Antibody Fv design against a bacterial YcfA-like protein

Target, YcfA-like protein: MTKIDKLIARLLAKPKDLTFDELVAIFKSFGFEVGNKGKTSGSRVEFYSEELDISFYTHKPHPSSIVKSYVIKEVIVFLKEKELL

Starting Fv, numbered sequentially along each chain (H: heavy, L: light; target residues have no prefix): VH: EVQLQESGPSLVKPSQTLSLTCSVTGDAQNKVKVSWIRKFPGNKLEYMGYITKRDKTNYHPSLKSRISITRDTSKNQYYLQLNSVTTEDTATYYCASFRLGVWGAGTTVTVSS VL: DIVLTQSPATLSVTPGDSVSLSCRASQSVFAMLHWYQQKSHESPRLLIKYLLQATSGIPSRFSGSGSGTDFTLSINSVETEDFGMYFCQQRRPGQNTFGGGTKLEIK

All structures and binding effects described here were inferred by computation, not observed experimentally.

The first mutant, L:R91→G in CDR-L3, was predicted to be highly advantageous and became the parent, the best design so far. The starting Fv could not be placed reliably on the target, whereas the mutant could, with L:G91 just grazing E51. Since glycine contributed so little contact, the gain probably came from removing an obstructing side chain or freeing the loop's backbone.

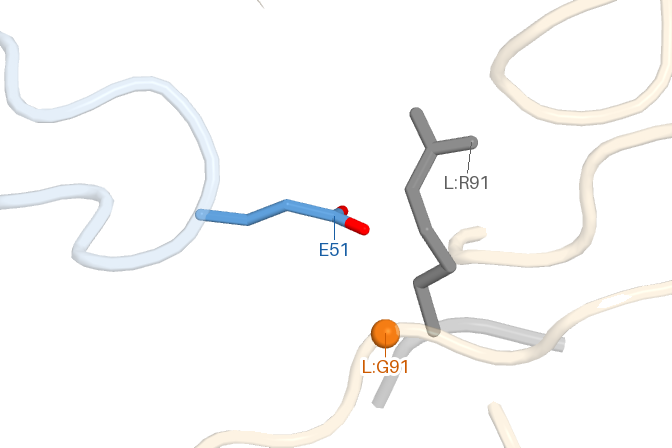
L:R91→G near target E51, with the old side chain in gray, the new one in orange and target residues in blue. In every panel, a dashed line is a polar contact in that particular model; the discussion ignores those that don't recur across predictions.

H:F98→P in CDR-H3 was predicted to destabilize the complex severely. The phenylalanine had rested against E51 and L52, while proline kept no lasting contact. H:K33 also left D53, and E51 lost its packing with L:H34 and its hydrogen bond with L:Y50, suggesting that the disturbance spread to both chains.

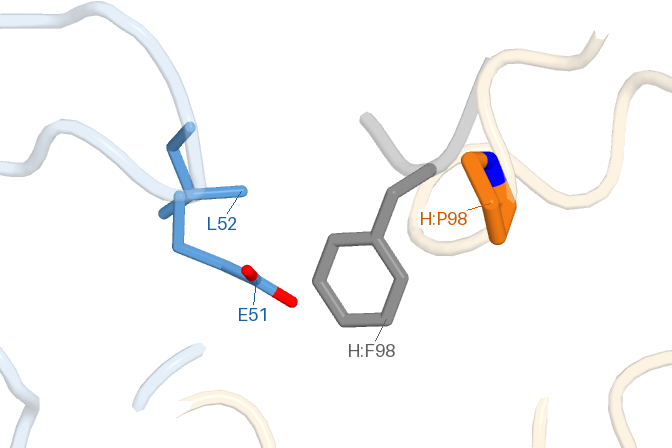
H:F98→P beside target E51 and L52.

In CDR-H1, H:A28→S was predicted to be strongly deleterious. Neither residue touched the target consistently, although L:F30 lost its packing against S29 in the mutant. The contacts did not explain how an added hydroxyl had so large an effect.

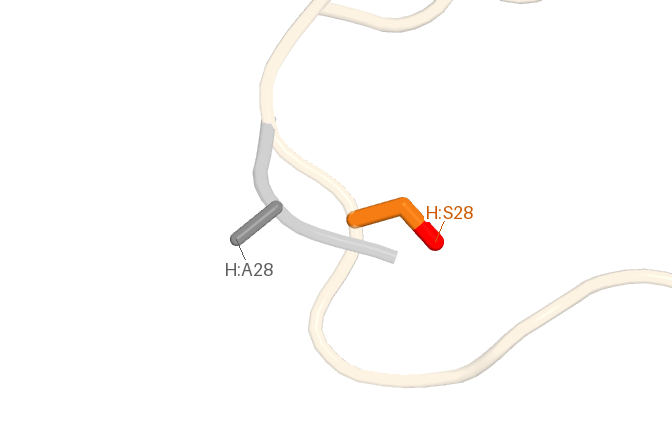
H:A28→S, with the parent overlaid on the mutant's pose and no target residue near enough to draw.

The CDR-H2 replacement H:R54→S was predicted to be beneficial, and this mutant became the parent. Arginine had formed a salt bridge with E46, packed against Y48 and hydrogen-bonded to S55, yet serine made no persistent contact. The contacts alone did not account for the gain, though holding a long, flexible side chain in place may have cost more than its interactions returned.

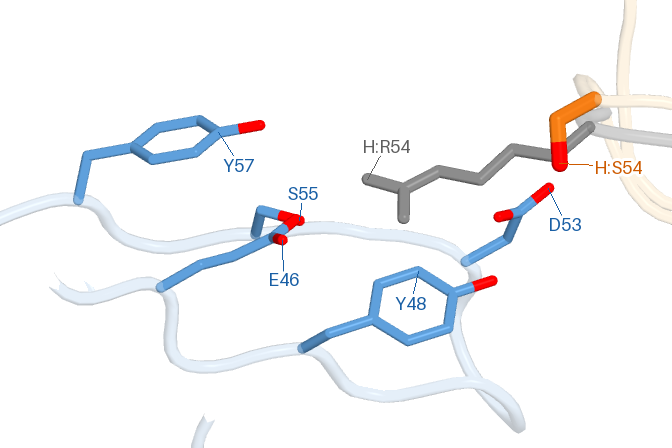
H:R54→S with target E46, Y48, D53, S55 and Y57.

H:K33→Y in CDR-H1 was predicted to be very damaging. The lysine had donated hydrogen bonds to the backbone of E50 and E51 and lain against D53; with tyrosine, no reliable binding mode emerged. A slender, positively charged side chain probably suited this acidic stretch much better than a neutral ring.

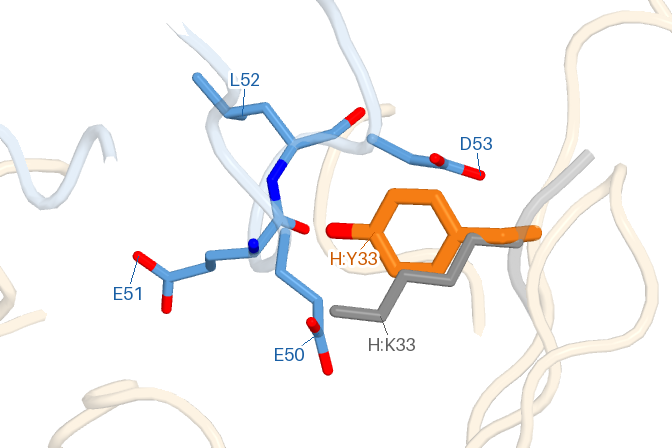
H:K33→Y overlaid on the parent's pose, with target E50, E51, L52 and D53.

A large destabilization of the complex was predicted for L:F30→K in CDR-L1. Phenylalanine had packed against S29 in a target helix, and the lysine mutant had no well-defined position on the target. A flexible, charged chain was presumably a poor substitute for a flat ring on this surface.

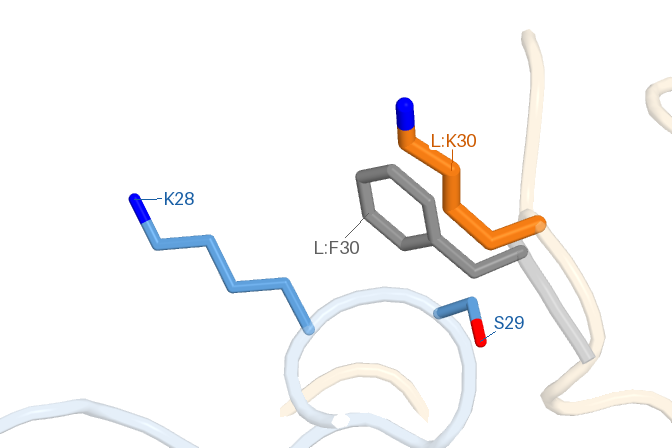
L:F30→K overlaid on the parent's pose, with target K28 and S29.

At the next CDR-L1 position, L:A31→L was predicted to be deleterious. Leucine kept alanine's backbone-to-backbone hydrogen bond with S29 and its contact with target F30, and added packing against I4 and S29. Elsewhere, L:M32 reached target F30, L:P93 met E33, and the L:G94 backbone hydrogen-bonded to E50. However, E50 lost its salt bridge and packing with H:K56 and its hydrogen bond with H:N58. The larger side chain may have shifted the Fv, trading heavy-chain polar contacts for less valuable light-chain ones.

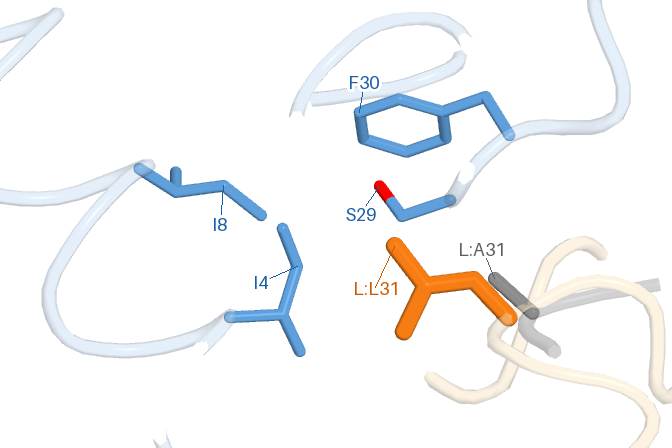
L:A31→L with target I4, I8, S29 and F30.

The CDR-L3 mutant L:N96→W was predicted to be severely damaging. Asparagine had only brushed E51, and with tryptophan the Fv's placement became uncertain. There was probably too little room near that glutamate for an indole ring.

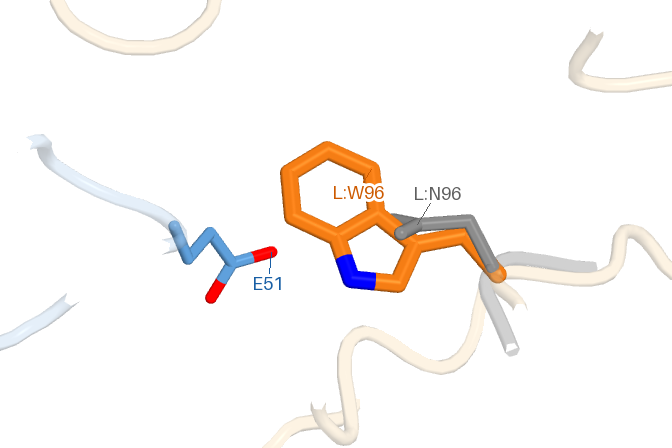
L:N96→W overlaid on the parent's pose, near target E51.

L:G91→R, which restored the starting residue, was predicted to be highly deleterious. Glycine had made only glancing contact with E51, but the arginine mutant, like the starting Fv, lacked a dependable pose. Space or loop shape seemed to matter more here than a charge complementary to the glutamate.

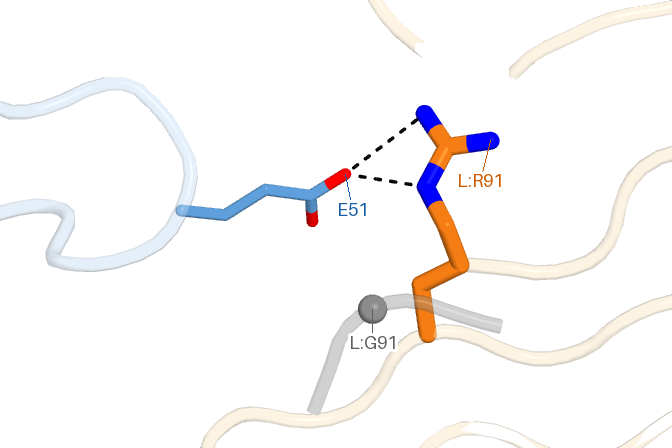
L:G91→R near target E51.

In CDR-H3, H:F98→V was predicted to destabilize the complex greatly. Where phenylalanine had covered E51 and L52, valine scarcely reached E51. L:M32 gained contact with target F30, but H:K33 and H:T52 came away from D53, and H:N58 lost its hydrogen bond to E50. Valine appeared too short to fill the ring's place.

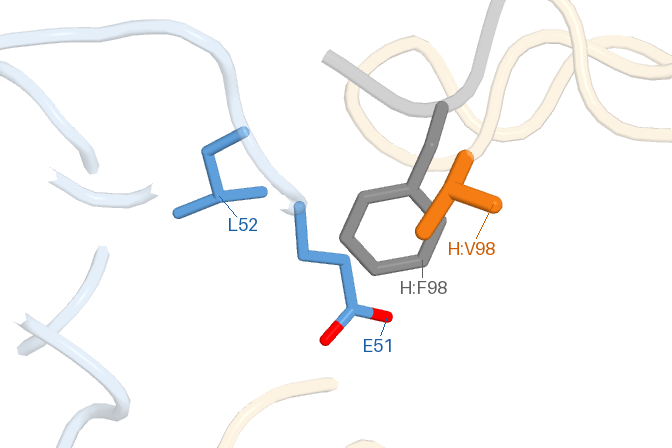
H:F98→V beside target E51 and L52.

The replacement H:K33→L was predicted to be strongly damaging. Leucine's side chain could not supply lysine's hydrogen bonds to the E50 and E51 backbone, and no trustworthy pose was found. Together with the tyrosine mutant, this pointed to a need for the charged amino group, beyond simply an aliphatic chain against D53.

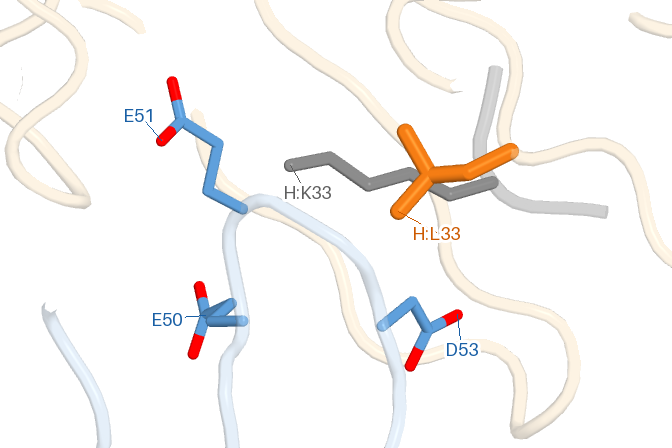
H:K33→L overlaid on the parent's pose, with target E50, E51 and D53.

For L:G94→K in CDR-L3, the predicted effect was very deleterious. The glycine had no consistent target contact, yet the mutant could not be positioned with confidence. The contacts offered no explanation; the loop may have needed glycine's small size or backbone freedom.

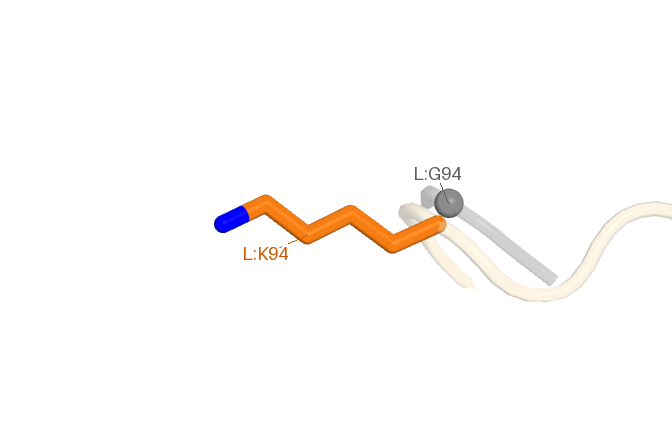
L:G94→K overlaid on the parent's pose, with no target residue near enough to draw.

H:F98→I was predicted to be highly damaging. Isoleucine only skimmed E51 and did not reproduce phenylalanine's packing there or against L52. As with proline and valine, being nonpolar was apparently insufficient without the ring's reach and flat shape.

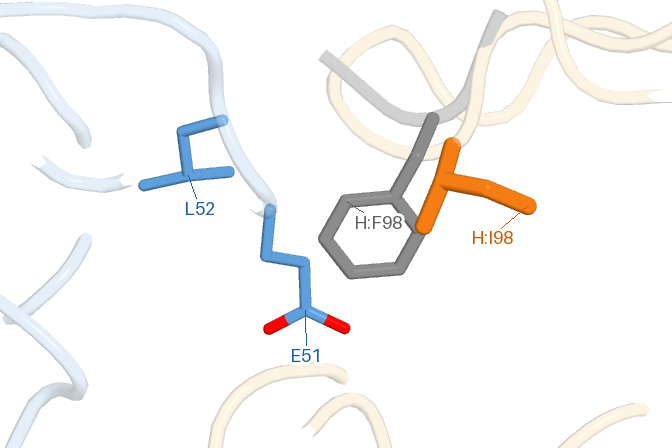
H:F98→I beside target E51 and L52.

L:F30→H was predicted to destabilize the complex, though less than lysine had. Histidine preserved the packing against S29, and L:Q53 gained a contact with E83. The order of phenylalanine, histidine and lysine suggested that a ring helped here and that a nonpolar ring helped most.

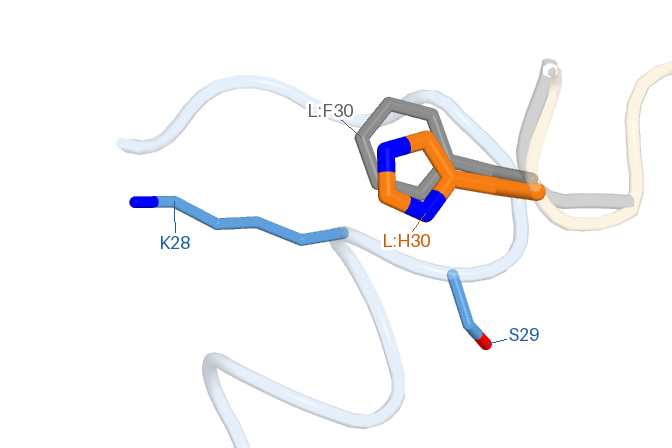
L:F30→H beside target K28 and S29.

The mutant L:G91→Q was predicted to be severely deleterious. Glycine had sat at the edge of contact with E51, while glutamine left the binding mode unresolved. Because neutral glutamine and charged arginine both fared poorly, bulk or backbone restriction was a likelier cause than charge.

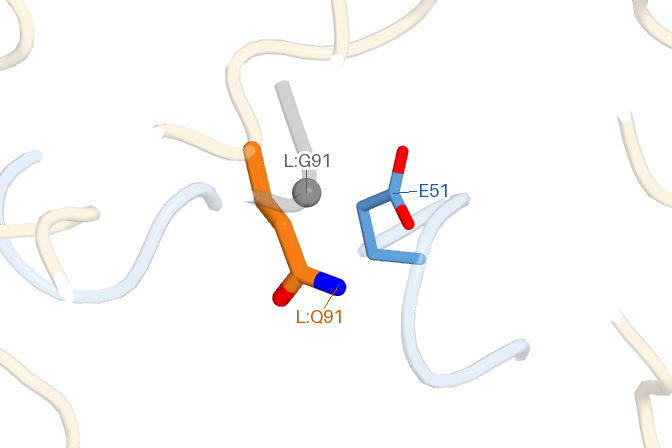
L:G91→Q near target E51.

In CDR-L1, L:M32→V was predicted to be very damaging. Methionine had lain against target G31, whereas valine met target F30 instead. As with L:A31→L, L:P93 gained packing against E33 and the L:G94 backbone bonded to E50, while H:K56 and H:N58 lost their hold on E50. The recurrence suggested that CDR-L1 shape influenced how well the heavy chain engaged that glutamate.

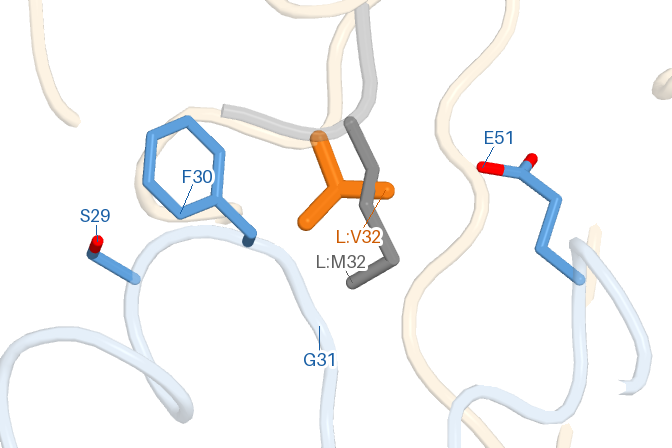
L:M32→V with target S29, F30, G31 and E51.

L:Q53→Y in CDR-L2 was predicted to destabilize the complex strongly. Both side chains packed against L84 and L85 at the target's C terminus, and the mutant added a contact between H:K33 and E51. These contacts left the large penalty unexplained.

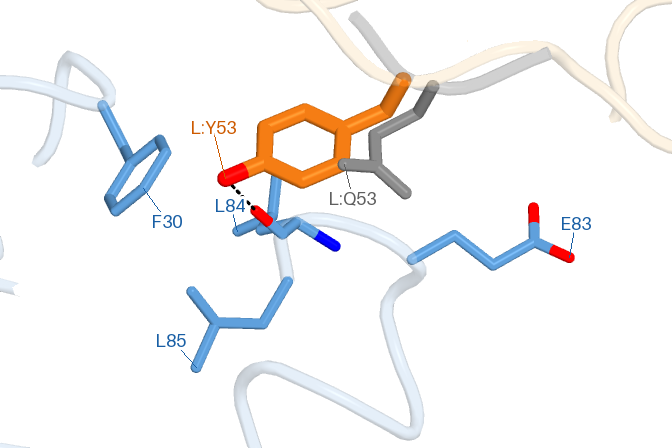
L:Q53→Y with target F30, E83, L84 and L85.

The best design overall carried L:R91→G and H:R54→S. It was predicted to form a far more favorable complex than the starting Fv, with moderate confidence in the modelled interface.

Final Fv: VH: EVQLQESGPSLVKPSQTLSLTCSVTGDAQNKVKVSWIRKFPGNKLEYMGYITKSDKTNYHPSLKSRISITRDTSKNQYYLQLNSVTTEDTATYYCASFRLGVWGAGTTVTVSS VL: DIVLTQSPATLSVTPGDSVSLSCRASQSVFAMLHWYQQKSHESPRLLIKYLLQATSGIPSRFSGSGSGTDFTLSINSVETEDFGMYFCQQGRPGQNTFGGGTKLEIK

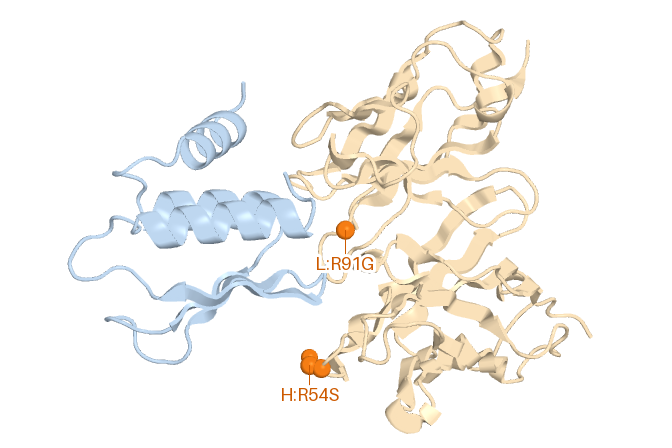
The final complex, with the target in pale blue, the Fv in pale orange and the replacements L:R91→G and H:R54→S as orange spheres.

The predictions favored a binder that surrounded the target's acidic E50–D53 stretch with positive charges, hydrogen-bond donors and aromatic rings. H:K33 bonded to its backbone, H:Y50, H:K56 and H:N58 held E50, L:H34 and L:Y50 bonded to E51, and H:T52 and H:K53 met D53. H:F98 covered E51 and L52, with H:R99 also against L52. Of these positions, only H:K33 and H:F98 were varied, and lysine and phenylalanine were strongly preferred. Along target S29–G31, the predictions favored a nonpolar ring at L:F30, a small residue at L:A31 and methionine over valine at L:M32. At the target's C terminus, L:K49 formed a salt bridge with E83, and L:Q53 was preferred to tyrosine against L84 and L85.

The predictions also favored small residues at several positions with little or no contact, namely L:G91, L:G94 and H:S54. They argued against adding bulk to CDR-L3, putting serine in place of H:A28, or reshaping CDR-L1 at the expense of the heavy chain's hold on E50. Extra contacts alone were a poor guide to predicted binding.